User: How does a small helical binder grip a site on β-strands where greasy side chains lie among charged and polar ones? The target is a predicted phage head-tail adaptor of the SPP1 family, from Oxalobacteraceae.

Target sequence: MTMNHRFTLLQPNTARDAAGQRERGFELVGERWGDVLFQTGAETMRANTEVVIKRCSIRANYDPAVNESWRARYLGVEYEIKSAVPDSKDRRKMFLVCESVK

Starting minibinder: HNELDEEIAAVKAQLAPILQRMADLWDKINPEEPPPPPPDAPDAAEKARKLLERLWGQFNKLMDKLSELQDRKAKAQ

Advisor: It has to cover nonpolar surface while giving nearby polar groups partners. Here the binder's first helix lies over target Leu37, Val85 and Phe95, and its second meets target Arg55 and Lys82. All structures and binding outcomes here are computed predictions, and none has been measured. Each round is compared with the incumbent, the best design so far.

User: What does L19F do?

Advisor: It brings a large predicted loss. In the first helix, binder Leu19 touches target Val85, Phe95 and Val97. Phenylalanine gives up Val85, and binder Gln70 loses a hydrogen bond to the target backbone. The rigid ring may fit poorly here.

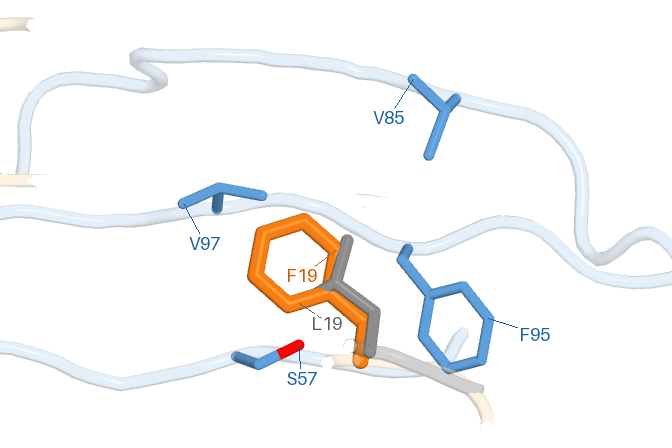
L19F near target Val85, Phe95 and Val97, with old side chains gray, new ones orange and target residues blue. The close-ups each come from a single predicted structure, whose polar contacts are dashed; the text goes by what most predictions agree on, which may be fewer bonds.

User: What about A23L, E32I and L66A together?

Advisor: They are expected to reduce affinity sharply. Binder residue 23 trades target Phe95 for Met1 and Arg59, while Ile32, in the loop, keeps its neighbors. In the second helix, Ala66 no longer reaches target Lys82. Either change in packing could contribute.

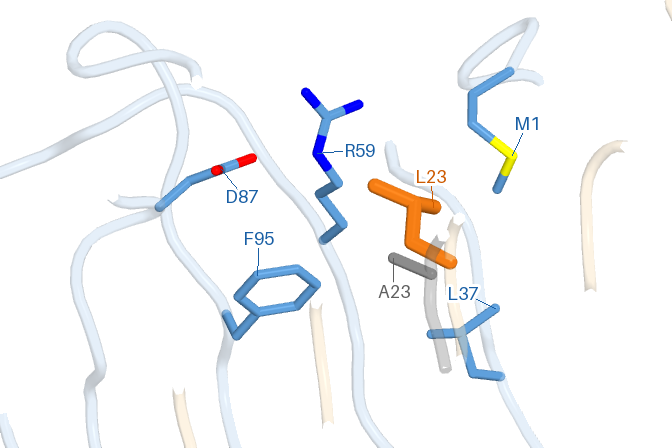
A23L with target Met1, Arg59 and Phe95.

User: And K12E with Q20I?

Advisor: This is a predicted gain, and the pair enters the incumbent. Binder residue 12 exchanges a salt bridge with target Glu68 for a hydrogen bond to Ser83. Ile20 meets target Lys89 and Phe95 as glutamine did, but with a greasier side chain. Either mutation could be responsible.

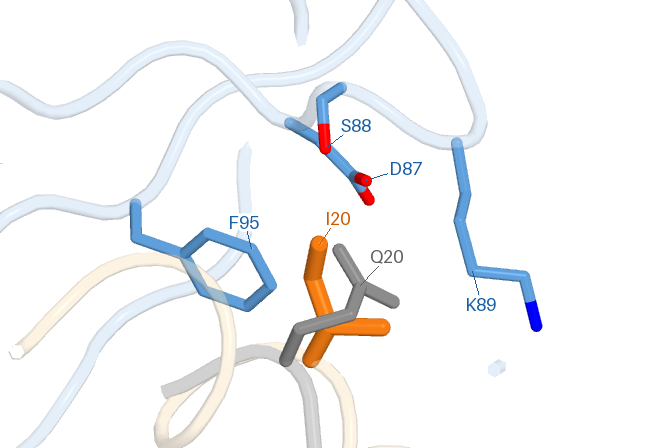
Q20I beside target Lys89 and Phe95.

User: How do E12Q, A23R and L66R fare?

Advisor: They underperform badly in silico. Binder Gln12 loses the bond to target Ser83. Arg23 hydrogen-bonds to target Asp35 and Ser57, and Arg66 pairs with target Glu68. Placing positive charges beside target Arg59 and Lys82 may cost more than these bonds repay.

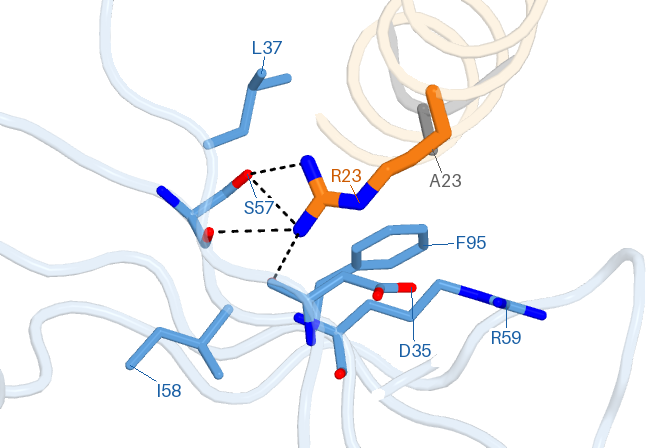
A23R among target Asp35, Ser57 and Arg59.

User: What happens with W56Y and M63H?

Advisor: The result is a much poorer predicted binder. In the second helix, Trp56 spans target Leu37, Phe38 and Gln39, whereas tyrosine here retains only Gln39. Binder His63 bonds to target Glu99 but leaves Lys82. Reduced nonpolar coverage is a plausible cause.

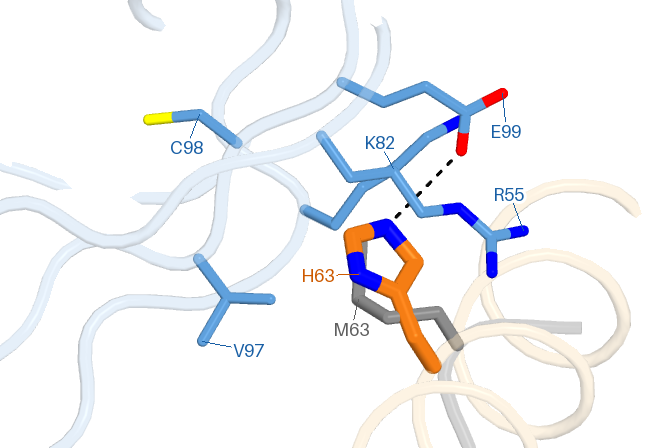
M63H near target Arg55, Lys82 and Glu99.

User: Suppose the round combines L19I, I20T and A76L?

Advisor: The predicted loss is large. Binder Ile19 keeps target Phe95 but not Val85 or Val97, and Thr20 slips off Phe95. Residue 76 has no lasting target contact in either form. Thinner packing in this setting may matter, though no mutation is isolated.

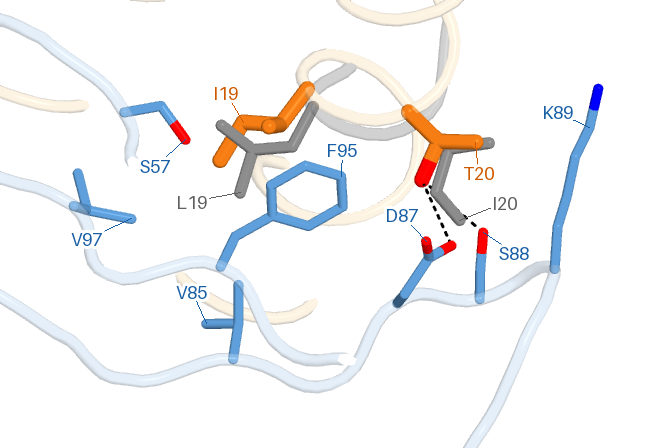
L19I and I20T near target Val85, Phe95 and Val97.

User: What follows from F59H and D64A?

Advisor: Affinity is expected to fall steeply. Binder Phe59 lies against target Arg55 and Val97, and histidine trades both for a hydrogen bond to Ser57. Ala64 cannot form the salt bridge to Arg55, and binder Asn60 loses its bonds there too. Abandoning that arginine probably hurts.

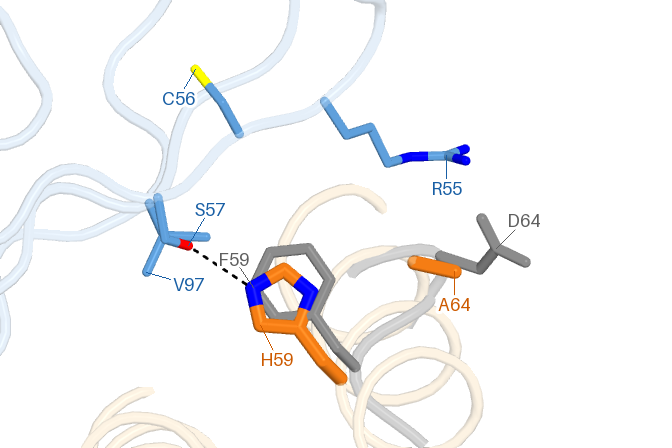
F59H and D64A around target Arg55, Ser57 and Val97.

User: How about I20F with F59M?

Advisor: The pair underperforms in silico. Binder Phe20 keeps target Lys89 and Phe95, but the salt bridge from binder Asp24 to Lys89 disappears. Met59 only grazes target Arg55 and misses Val97, suggesting that a flexible chain replaces the flat ring poorly.

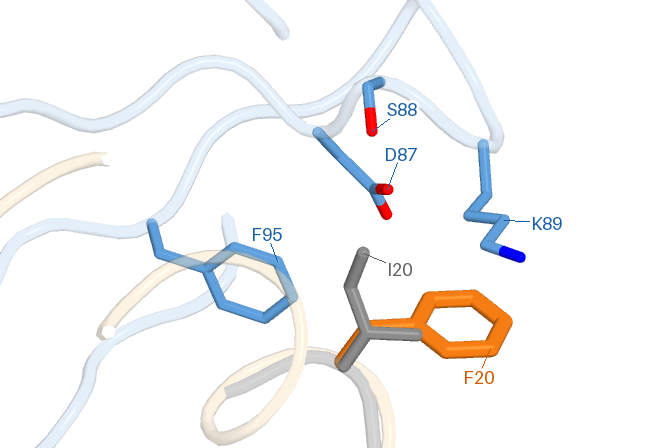
I20F beside target Lys89 and Phe95.

User: And I20Q, W56Y and F59Y?

Advisor: They give a predicted loss. Binder Gln20 leaves target Phe95, and Tyr56 bonds to the target's Phe38 backbone but leaves Leu37. Tyr59 preserves the ring's contacts and adds a bond to target Ser57. The new polar bonds apparently fail to offset the lost packing.

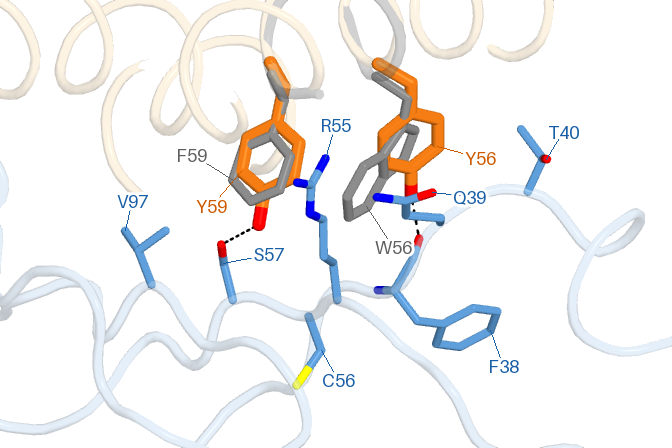
W56Y and F59Y with target Phe38, Arg55 and Ser57.

User: What does L66Y do alone?

Advisor: It is expected to reduce affinity greatly. Binder Leu66 rests against target Lys82. Tyrosine instead bonds to that residue's backbone and lies on target Ser83, while binder Gln70 loses its backbone bond and Glu12 loses Ser83. The ring seems to displace useful neighbors.

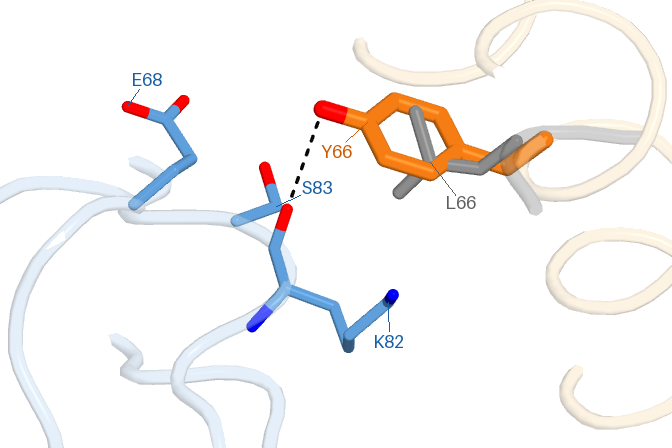
L66Y beside target Lys82 and Ser83.

User: And A23Y alone?

Advisor: It outperforms in silico and joins the incumbent. Binder Ala23 touches only target Phe95. Tyrosine keeps that contact, extends over Asp35, Leu37, Ser57 and Arg59, and hydrogen-bonds to Ser57 and the target backbone. It plausibly fills vacant space with an uncharged group that can satisfy polar atoms. The gain comes even though binder Leu19 loses target Val85 and Val97.

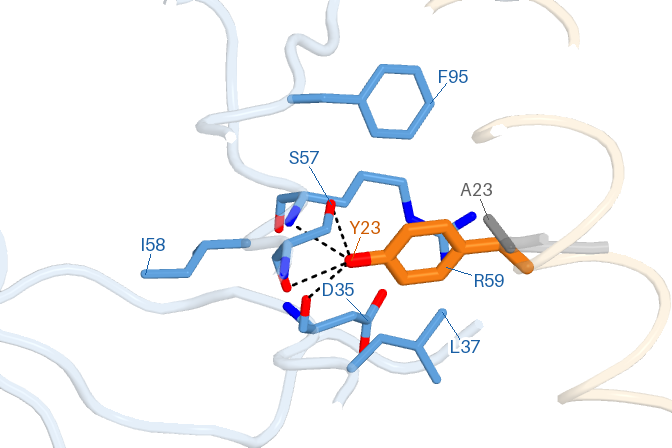
A23Y among target Asp35, Leu37, Ser57, Arg59 and Phe95.

User: What comes of L19I, I20S and M63V?

Advisor: They make a better predicted binder, which becomes the incumbent. Binder Ile19 and Ser20 both touch target Phe95, though residue 20 gives up Asp87 and Lys89. Val63 retains only target Arg55, and binder Ser67 gains a bond to target Lys82. These mostly shrinking contacts do not readily explain the gain. L19I also appeared in a losing round, so its partners or the surrounding design evidently matter.

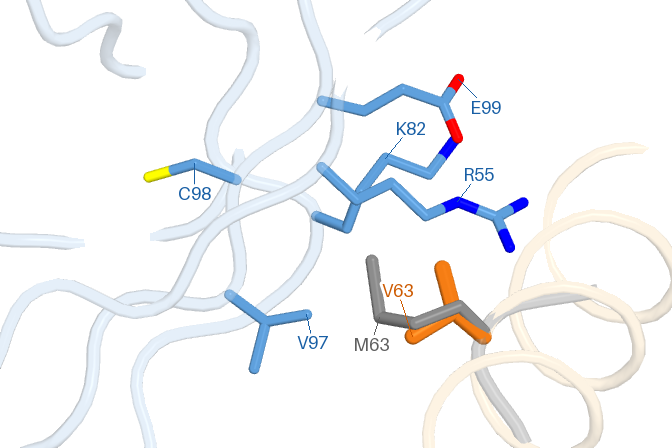
M63V near target Arg55, Lys82 and Val97.

User: How do E12V and W26Y compare?

Advisor: They are expected to reduce affinity. Binder Val12 keeps target Val85 but cannot hydrogen-bond to Ser83. Tyr26 touches target Met1 and Leu37 as tryptophan did. The missing bond is the more visible change, although the smaller ring could contribute.

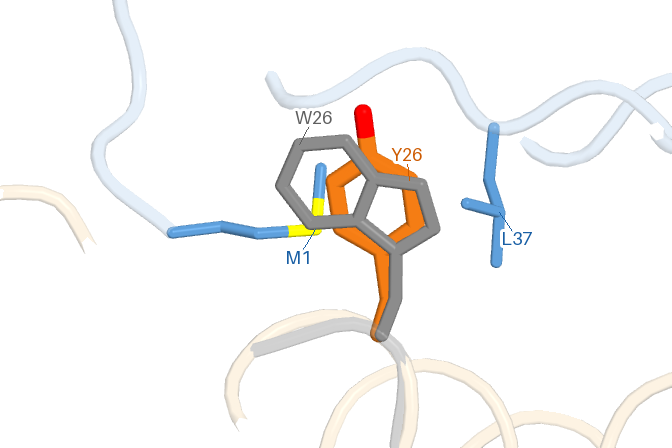
W26Y against target Met1 and Leu37.

User: What about E12D?

Advisor: Predicted binding is essentially unchanged, and the incumbent keeps Glu12. The shorter acid still bonds to target Ser83 and touches Val85, suggesting that chain length matters little while the carboxylate can reach.

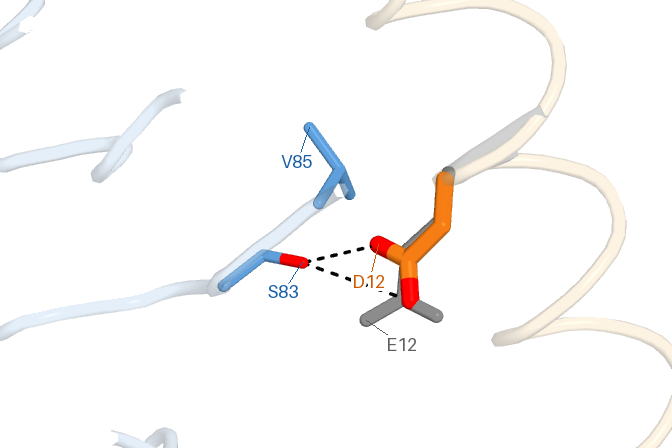
E12D with target Ser83 and Val85.

User: And D24S, E32T and W56Q?

Advisor: The combination is a poorer predicted binder. Binder Ser24 loses the salt bridge to target Lys89, and Thr32 leaves target Thr2. Gln56 bonds to target Thr40 instead of covering Leu37, Phe38 and Gln39. Any of these losses could contribute.

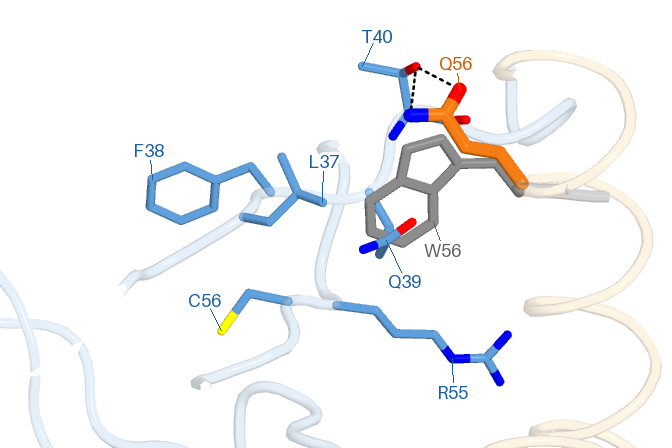
W56Q near target Leu37, Phe38, Gln39 and Thr40.

User: What is the effect of S20T, M22F and N60G?

Advisor: A large loss is predicted. Binder Thr20 shifts from target Phe95 to Lys89, and Phe22 touches target Leu37 as methionine did. Gly60 forfeits asparagine's hydrogen bonds to target Gln39 and Arg55. Glycine also tends to destabilize helices, making it a likely but unproven cause.

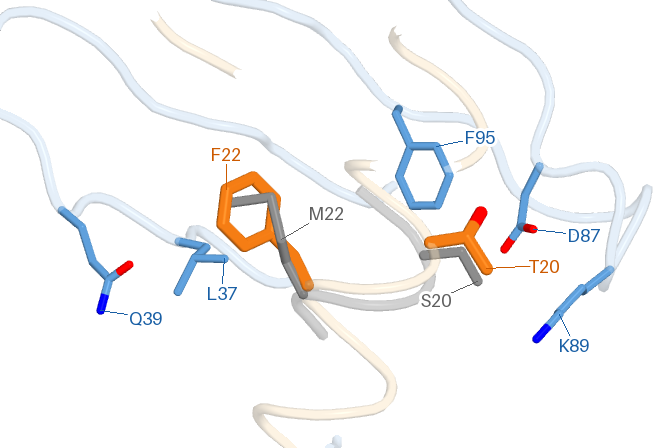
S20T and M22F near target Leu37, Lys89 and Phe95.

User: How does E12G with L66Q turn out?

Advisor: It underperforms in silico. Binder Gly12 hardly reaches target Ser83 or Val85. Gln66 bonds to Ser83 but stops covering target Lys82, and binder Gln70 loses its bond to that lysine's side chain. A replacement partner for the serine does not appear sufficient.

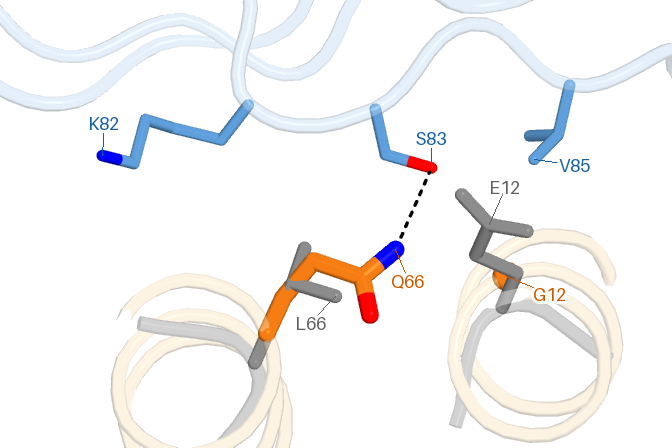
E12G and L66Q around target Lys82, Ser83 and Val85.

User: What does W56M do?

Advisor: It produces a predicted loss. Methionine keeps target Gln39 but not Leu37 or Phe38, and binder Asn60 loses its bond to Gln39. This lone mutation suggests that the indole's breadth matters beyond its greasiness, consistent with the tyrosine and glutamine variants.

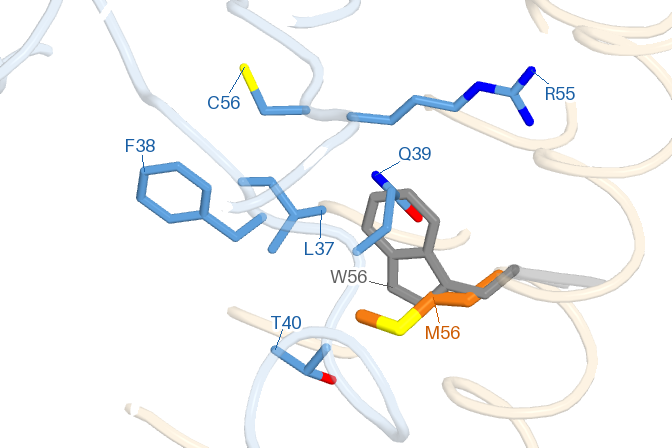
W56M near target Leu37, Phe38 and Gln39.

User: And Y23F with W26S?

Advisor: They are expected to reduce affinity. Binder Phe23 occupies much the same place as tyrosine but, lacking the hydroxyl, loses its hydrogen bonds. Ser26 keeps target Leu37 and loses Met1, while binder Met22 leaves Leu37. Both lost bonding and lost bulk could matter.

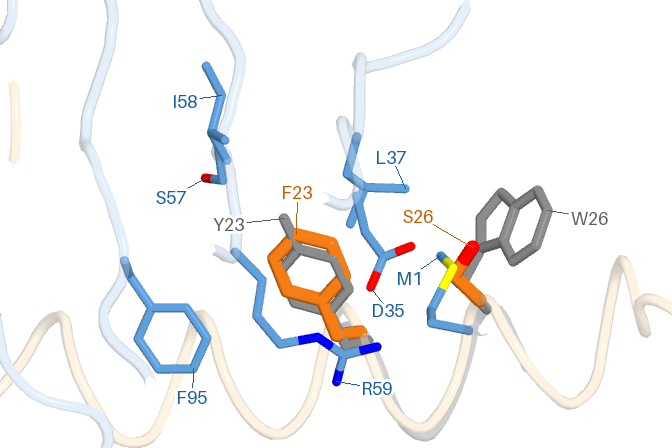
Y23F and W26S with target Met1, Leu37, Ser57 and Arg59.

User: Which design is best overall, and what does this target want?

Advisor: The best carries K12E, L19I, Q20S, A23Y and M63V. It is a far better predicted binder than the start, with a confidently modelled interface.

Final sequence: HNELDEEIAAVEAQLAPIISRMYDLWDKINPEEPPPPPPDAPDAAEKARKLLERLWGQFNKLVDKLSELQDRKAKAQ

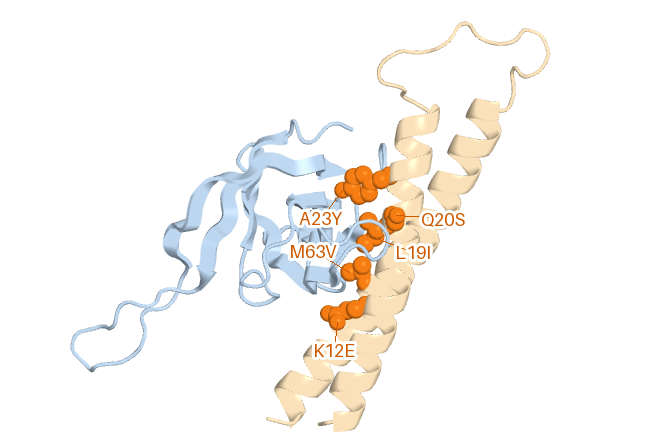
The final complex, with the target pale blue, the binder pale orange and side chains that differ from the start as orange spheres.

On the binder's first helix, the predictions favor tyrosine at 23, covering target Leu37 and Phe95 while bonding around Ser57. They also favor either acid at 12 for target Ser83, an aliphatic residue at 19 against Phe95 and, less certainly, tryptophan at 26.

On the second helix, they favor broad Trp56 over target Leu37 to Gln39, and Leu66 with Gln70 at target Lys82. Phe59, Asn60 and Asp64 offer target Arg55 a flat ring, hydrogen bonds and an opposite charge, though their mutations come only in combinations, as do the retained Ser20 and Val63.

The predictions argue against phenylalanine at binder position 19, tyrosine at 66, narrower side chains at 56 and stripping Arg55 of its partners. Designs that gain a hydrogen bond while giving up established packing generally fare worse in silico.